# Side-chain swaps in an antibody Fv against Immunity protein 35

The target is Immunity protein 35 from Amycolatopsis, possibly just one domain of it: MLERENDVTRELCLRTLAQYVREDGPRLFAIYGVYHSLPLETVCGWGLEWDADHGGAVFYDPDTRLTWRADSAQKVLQRYRMVADARIVLGARGRLEP

The starting Fv, with heavy (HC) and light (LC) chains each numbered sequentially: VH: QVQLQESGAEVMKPGASVKISCKATGYDFKKFSIEWMKQRPGGGLEYIGEINTDSGSTYYNEKFKGKATFTADTSSNTAYMQLSSLTSEDSAVYYCARSYDFVDYWGQGTTLTVSS VL: DIELTQSPATLSVTPGDSVSLSCRASQSIGYFLHWYQQKSHEPPRLLIKYASILESGIPSRFSGSGSGTDFTLSINSVETEDFGMYFCGQGADDSSTFGGGTKLEIK

This is the structural model for those sequences.
Amino acid sequence: MLERENDVTRELCLRTLAQYVREDGPRLFAIYGVYHSLPLETVCGWGLEWDADHGGAVFYDPDTRLTWRADSAQKVLQRYRMVADARIVLGARGRLEP
Amino acid sequence: QVQLQESGAEVMKPGASVKISCKATGYDFKKFSIEWMKQRPGGGLEYIGEINTDSGSTYYNEKFKGKATFTADTSSNTAYMQLSSLTSEDSAVYYCARSYDFVDYWGQGTTLTVSS
Amino acid sequence: DIELTQSPATLSVTPGDSVSLSCRASQSIGYFLHWYQQKSHEPPRLLIKYASILESGIPSRFSGSGSGTDFTLSINSVETEDFGMYFCGQGADDSSTFGGGTKLEIK
Repeated sequence: MLERENDVTRELCLRTLAQYVREDGPRLFAIYGVYHSLPLETVCGWGLEWDADHGGAVFYDPDTRLTWRADSAQKVLQRYRMVADARIVLGARGRLEP
Repeated sequence: QVQLQESGAEVMKPGASVKISCKATGYDFKKFSIEWMKQRPGGGLEYIGEINTDSGSTYYNEKFKGKATFTADTSSNTAYMQLSSLTSEDSAVYYCARSYDFVDYWGQGTTLTVSS
Repeated sequence: DIELTQSPATLSVTPGDSVSLSCRASQSIGYFLHWYQQKSHEPPRLLIKYASILESGIPSRFSGSGSGTDFTLSINSVETEDFGMYFCGQGADDSSTFGGGTKLEIK
């Protein structure tokens, strides 16, 4: 009796979570730029940005393999603009699978 | 004009807990994170972790998980670090520091001495 | 995690000498290295941000260079007020790390 009720409750939680992760995922963004220094060097990296509430952003530069946590994609852009002529591309908010 | 004022020196017994405060003035407290560092006598600076003062989100260096706990009070512009289960290895100077992408201003330091 | 290794551990110099301090990262950190000065009984002070950008109010005899894994802090014509500890630090990866420091002392 209790095990069956707990199994039903777990399954309902999983169904709710499955819908949440399909619909409320982060958006993809990219940052690219040309460093101010000479000789000219470039940067390209990609990140994920969650909703403004408690979400934040992560960024990955595959050339250096550094990962950055930030409050937003815009803050990552501001960081790179200290050392580069940097631009950002924003993707749509991700929805998973059919 | 940016200033971080830490609470005064502490002398504690092993097994106790301590809470160090860091009061910020001269800037918008919610626009910068507060980082915490440990410096033993004659030693370098060791990153403990940080708190986003706007969201309350925290990050801890793996070495200090379970040892340190951060909070912040935006109404008083004060960040706090609690150290638990103190041992003599916790004796050090502790700094709070303001951070956006990197640390730019430091508190004066809080000396903690843990002795029997 | 990223380790920062500073060398030498100690530099003994006479005021007026020019010196270079080295910081090496265990993996590339791009330009995201910062330099700090710490005098006896004081907290650290930011000198240089983003490898080469001088912080406001810092004398122009200080300069920084490097990217990737190798970084240098240079002091042109050391003054008596410059003696103390120098740390490199980085916050580019999920956590801040600091080098072990270089002590600049009077010969």

All structures and binding effects here are computed predictions, not experimental findings.

## 1. LC p.Tyr50Ile

This candidate puts isoleucine in place of LC Tyr50, a CDR-L2 residue resting on the target's helical Met82 and Val83. Its predicted binding is far weaker than that of the starting design, which stays. No reliable pose emerges, but a short, branched side chain may cover this hydrophobic patch less well than a ring.

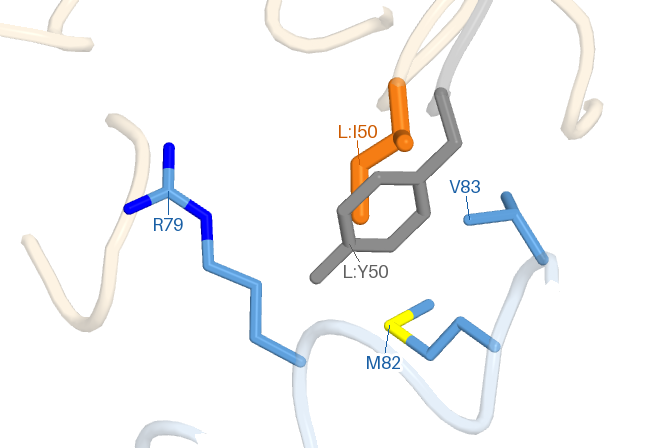
LC p.Tyr50Ile, with the old side chain gray, the new one orange, and target Arg79, Met82 and Val83 blue. In every panel, a dashed line is a polar contact in that particular model; the text counts only contacts that most of the models share.

## 2. LC p.Tyr50Arg

The same tyrosine over target Met82 and Val83 now becomes arginine. So, this candidate versus the starting design: it is predicted to bind far more weakly, and is dropped. Its placement is also uncertain. Arginine has reach, but its charged tip probably suits the nonpolar patch poorly.

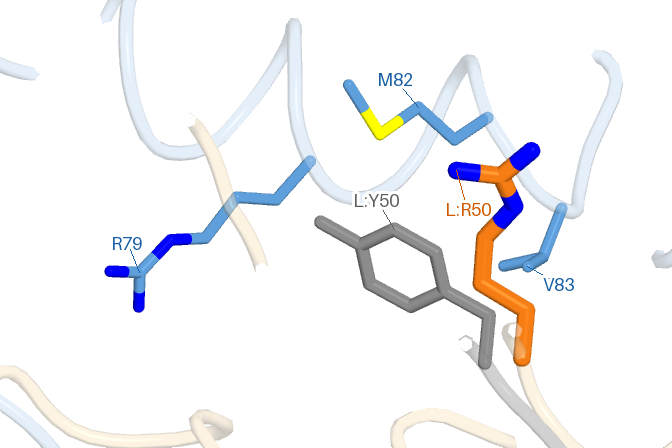
LC p.Tyr50Arg beside target Arg79, Met82 and Val83.

## 3. LC p.Tyr31Leu

LC Tyr31 in CDR-L1 lies against target Tyr35, Ser37 and Val83 and hydrogen-bonds to Ser37 and Glu41. Swapping it for leucine decreases predicted affinity, so tyrosine stays. Leucine still touches target Tyr35 and Val83 but cannot supply the hydrogen bonds, which likely explains the loss.

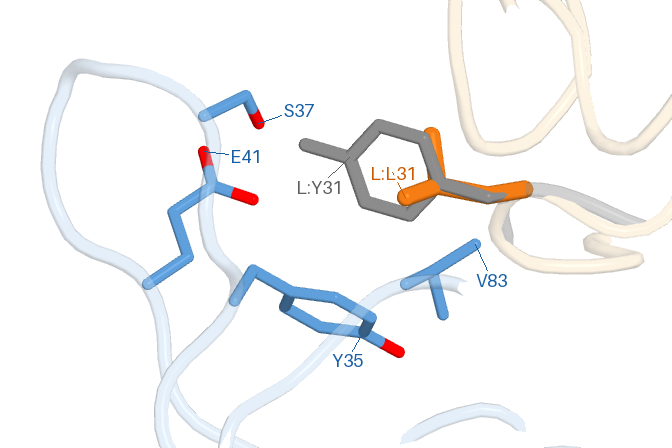
LC p.Tyr31Leu with target Tyr35, Ser37, Glu41 and Val83.

## 4. HC p.Asp101Gly

HC Asp101 in CDR-H3 sits against target Trp68 and Arg79. The verdict on glycine: it seems to hurt modelled binding and is not kept. Only a glancing contact with target Arg79 remains, suggesting that a side chain is useful here. Glycine may also loosen the loop.

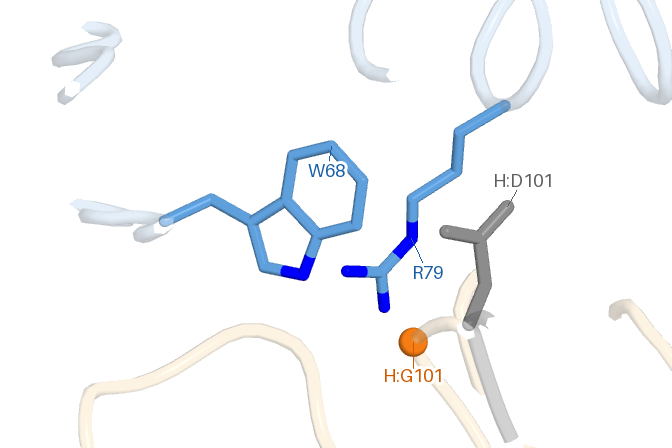
HC p.Asp101Gly near target Trp68 and Arg79.

## 5. LC p.Phe32Lys and LC p.Asp94Ser

LC Phe32 in CDR-L1 contacts target Arg79 and Tyr80, while LC Asp94 in CDR-L3 forms a salt bridge with target Arg69. The double swap is expected to bind far worse and is discarded. There is no dependable pose to inspect. Lysine could repel target Arg79 and serine cannot form a salt bridge, but their effects cannot be separated.

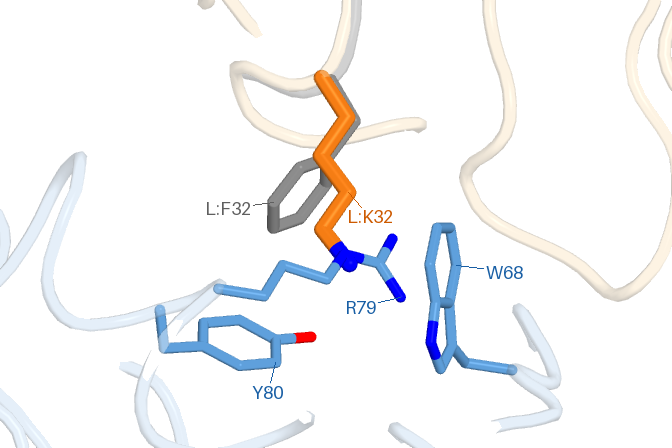
LC p.Phe32Lys laid onto the earlier design's pose, with target Trp68, Arg79 and Tyr80.

## 6. LC p.Gly91Asp and LC p.Asp94Asn

Both swaps are in CDR-L3, where LC Gly91 only grazes target Trp68 and LC Asp94 pairs with target Arg69. In silico, the combination should raise affinity, making it the best design so far.

LC Asp91 forms a salt bridge and a backbone hydrogen bond with target Arg79. LC Asn94 gives up the old charge pair, but rests against target Trp68 and Arg69 and hydrogen-bonds to the latter's backbone. Either swap, or both, could account for the gain.

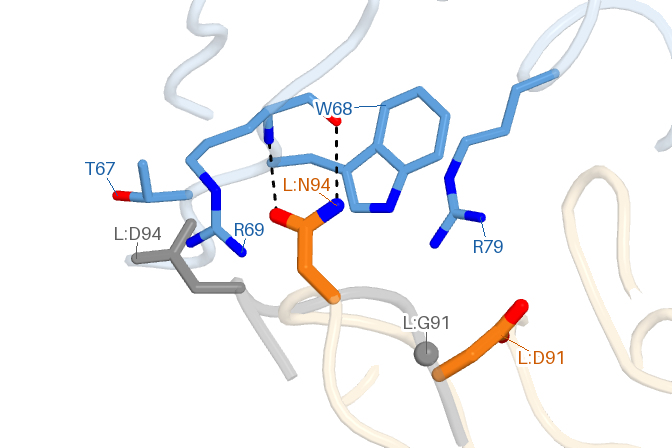
LC p.Gly91Asp and LC p.Asp94Asn with target Thr67, Trp68, Arg69 and Arg79.

## 7. LC p.Phe32Tyr and LC p.Tyr50Arg

This candidate adds a hydroxyl to LC Phe32, which touches target Arg79 and Tyr80, and replaces LC Tyr50 over target Met82 and Val83. Its computed binding is far weaker than that of the best design so far, so neither swap stays. No trustworthy pose results. The arginine was already damaging alone and may be explanation enough, leaving the hydroxyl's effect unknown.

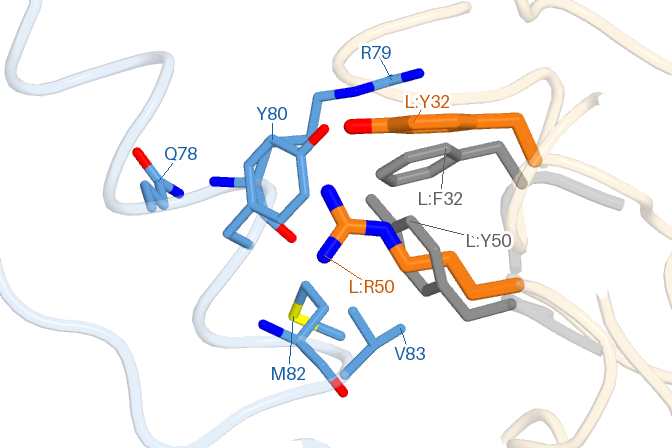
LC p.Phe32Tyr and LC p.Tyr50Arg laid onto the earlier design's pose, near target Arg79, Tyr80, Met82 and Val83.

## 8. HC p.Tyr100Trp and LC p.Tyr50Glu

HC Tyr100 in CDR-H3 leans on target Lys75, and LC Tyr50 covers target Met82 and Val83. Against the best design so far, this candidate binds far more weakly in the model and is dropped. Its pose is unresolved. Tryptophan may contribute, but the result fits the other losses of the LC Tyr50 ring.

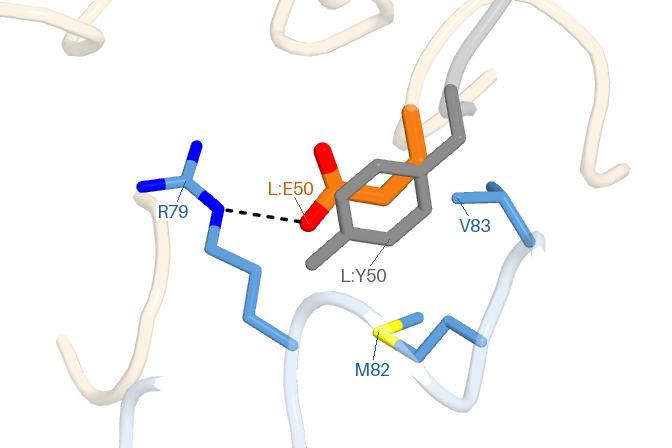
LC p.Tyr50Glu beside target Arg79, Met82 and Val83.

## 9. LC p.Tyr31Phe and LC p.Asn94Asp

LC Tyr31 touches target Tyr35 and Val83 and hydrogen-bonds to Ser37 and Glu41, while LC Asn94 engages target Trp68 and Arg69. Together, the swaps decrease predicted affinity, and neither is kept.

LC Phe31 preserves ring packing but loses the hydrogen bonds. LC Asp94 keeps the backbone bond and regains the salt bridge to target Arg69, but leaves Trp68. HC Tyr100 also gains a backbone hydrogen bond with target Lys75. The missing hydroxyl is a plausible cause, as in candidate 3, though it is not isolated here.

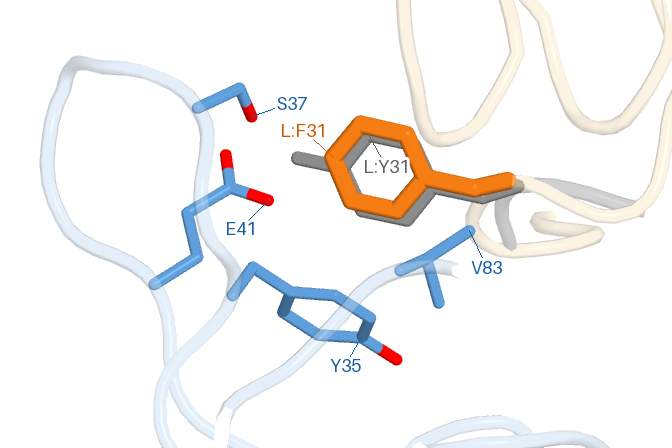
LC p.Tyr31Phe with target Tyr35, Ser37, Glu41 and Val83.

## 10. LC p.Ile53Leu

LC Ile53 in CDR-L2 just brushes target Met82. The leucine candidate is expected to bind about equally, so isoleucine stays. Leucine sits more fully against that methionine, but exchanging similar hydrophobic groups here apparently adds little.

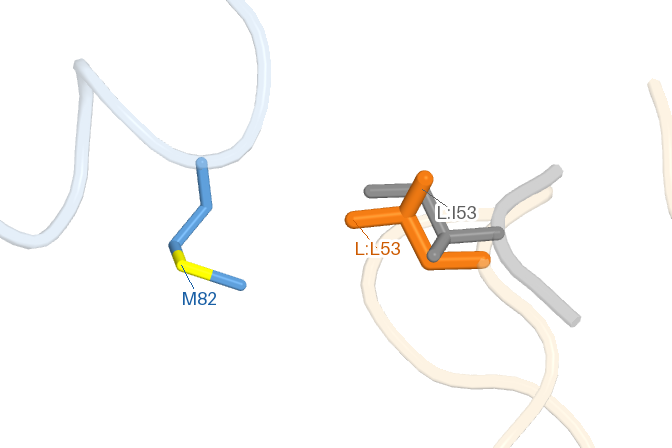
LC p.Ile53Leu next to target Met82.

## 11. LC p.Ala92Leu

LC Ala92 in CDR-L3 lightly touches target Leu66, Thr67, Trp68 and Arg79. In silico, leucine should lower affinity sharply, so alanine remains.

Leucine and LC Phe32 both gain packing against target Trp68. However, LC Asp91 loses its salt bridge to target Arg79, and LC Asn94 loses its contact with target Trp68 and its bond to the Arg69 backbone. The extra bulk probably displaces these neighbours.

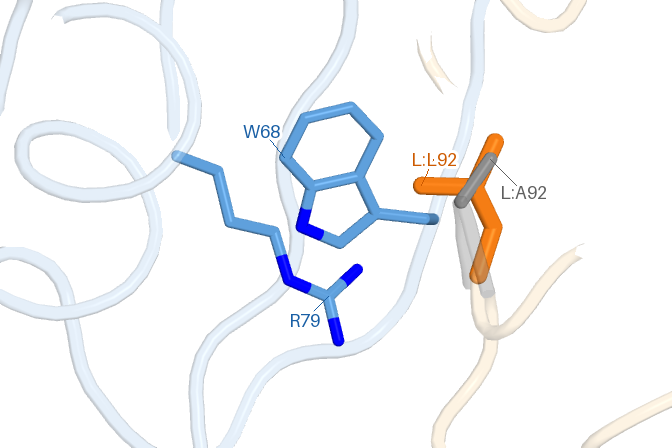
LC p.Ala92Leu, with the old binder laid onto the new pose beside target Trp68 and Arg79.

## 12. LC p.Gly30Lys

LC Gly30 in CDR-L1 has no consistent contact with the target. With lysine there, predicted binding is stronger than that of the best design so far, and the swap carries forward.

LC Lys30 forms salt bridges with target Asp61 and Asp63, hydrogen-bonds to Tyr35, and lies along Tyr35, Asp63 and Thr64. HC Tyr100 also picks up a backbone hydrogen bond with target Lys75. The likely benefit is a long, positive side chain reaching an unused acidic patch.

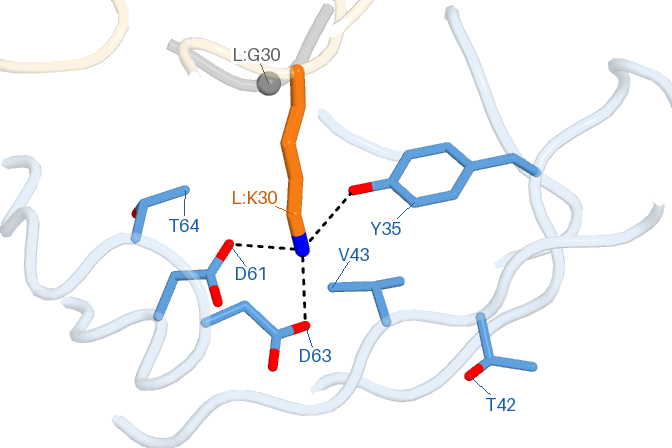
LC p.Gly30Lys among target Tyr35, Asp61, Asp63 and Thr64.

## 13. HC p.Asp101Leu

At this stage, HC Asp101 rests on target Trp68. So, leucine here versus the best design so far: the candidate is predicted to bind tighter, and takes over.

HC Leu101 lies against the target's helical Lys75, Gln78 and Arg79. Framework LC Lys49 gains contact with target Met82, while HC Tyr100 loses its backbone bond with target Lys75. Leucine probably suits the carbon-rich stems of those polar helix residues, offering packing that glycine could not.

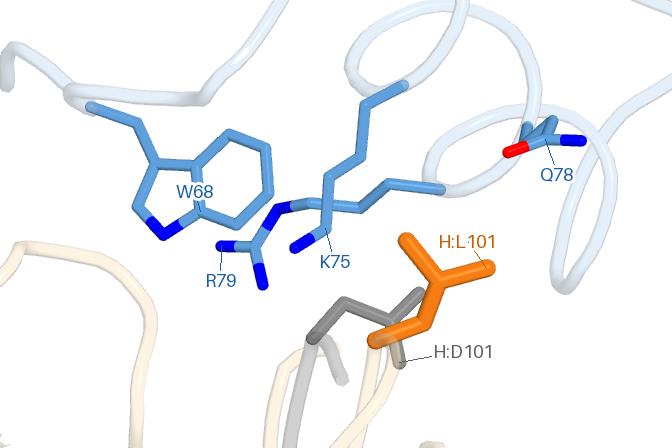
HC p.Asp101Leu with target Trp68, Lys75, Gln78 and Arg79.

## 14. HC p.Tyr59Asp

HC Tyr59 in CDR-H2 lies against target Arg69. Swapping in aspartate leaves predicted affinity about the same, so tyrosine stays.

Aspartate forms a salt bridge with that arginine. HC Leu101 and HC Phe102 settle against target Met82, while LC Lys30 loses its packing against target Tyr35. These gains and losses may roughly cancel.

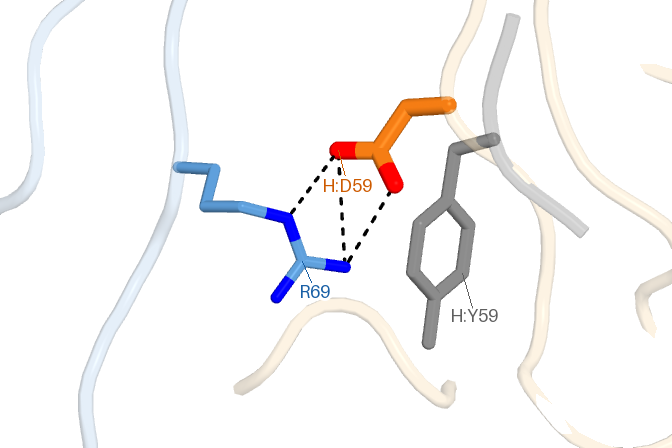
HC p.Tyr59Asp beside target Arg69.

## 15. HC p.Phe102Leu and LC p.Asp91Arg

HC Phe102 in CDR-H3 skims target Met82, and LC Asp91 holds target Arg79 through a salt bridge and a backbone hydrogen bond. The verdict on this pair: it seems to hurt modelled binding and is set aside.

LC Arg91 keeps only the backbone bond, HC Leu102 makes no lasting contact, and LC Lys49 and LC Ile53 come away from target Met82. Placing a positive charge beside target Arg79 is a likely cost, though the leucine may share the blame.

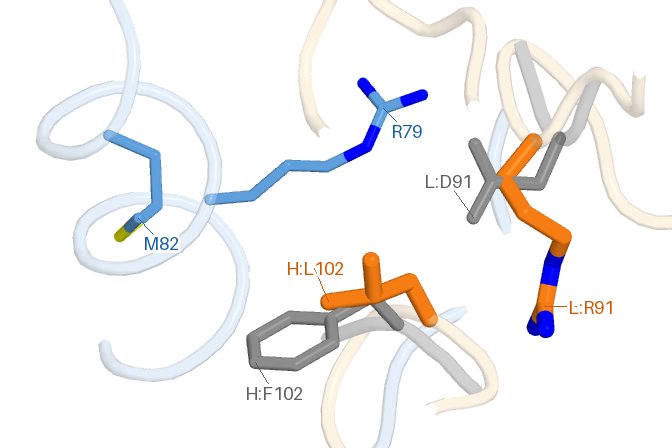
HC p.Phe102Leu and LC p.Asp91Arg with target Arg79 and Met82.

## The resulting design and what the target wants

Candidate 13 is the overall best, with far better predicted binding than the start and a confidently modelled interface. It carries LC p.Gly30Lys, LC p.Gly91Asp, LC p.Asp94Asn and HC p.Asp101Leu.

Its sequence: VH: QVQLQESGAEVMKPGASVKISCKATGYDFKKFSIEWMKQRPGGGLEYIGEINTDSGSTYYNEKFKGKATFTADTSSNTAYMQLSSLTSEDSAVYYCARSYLFVDYWGQGTTLTVSS VL: DIELTQSPATLSVTPGDSVSLSCRASQSIKYFLHWYQQKSHEPPRLLIKYASILESGIPSRFSGSGSGTDFTLSINSVETEDFGMYFCGQDADNSSTFGGGTKLEIK

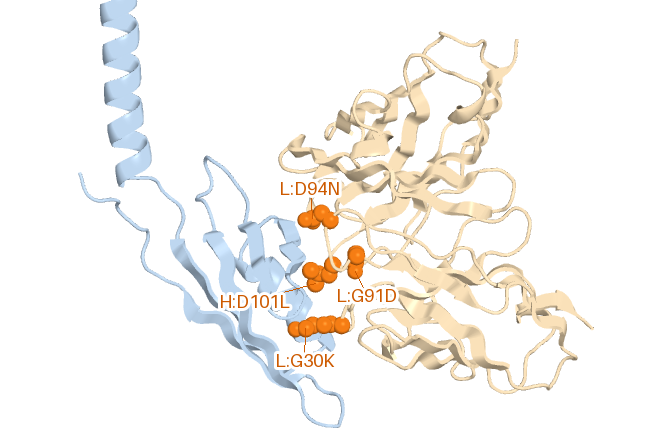
The whole final complex, with the target pale blue, the binder pale orange, and side chains that differ from the start as orange spheres.

The predictions favor tyrosine at LC 50 to cover target Met82 and Val83, and at LC 31 to combine packing with hydrogen bonds to target Ser37 and Glu41. They also favor lysine at LC 30 facing target Asp61 and Asp63, leucine at HC 101 along the target helix, and LC Asp91 with LC Asn94, supported as a pair, facing target Arg79 and Arg69. LC Phe32 and HC Tyr100 contact the helix too, but neither is tested alone.

The models argue against losing the LC Tyr50 ring or the LC Tyr31 hydrogen bonds, stripping HC 101 to glycine, crowding LC 92, and probably placing positive charge beside target Arg79. A new contact does not by itself raise predicted affinity, especially when it disturbs those already in place.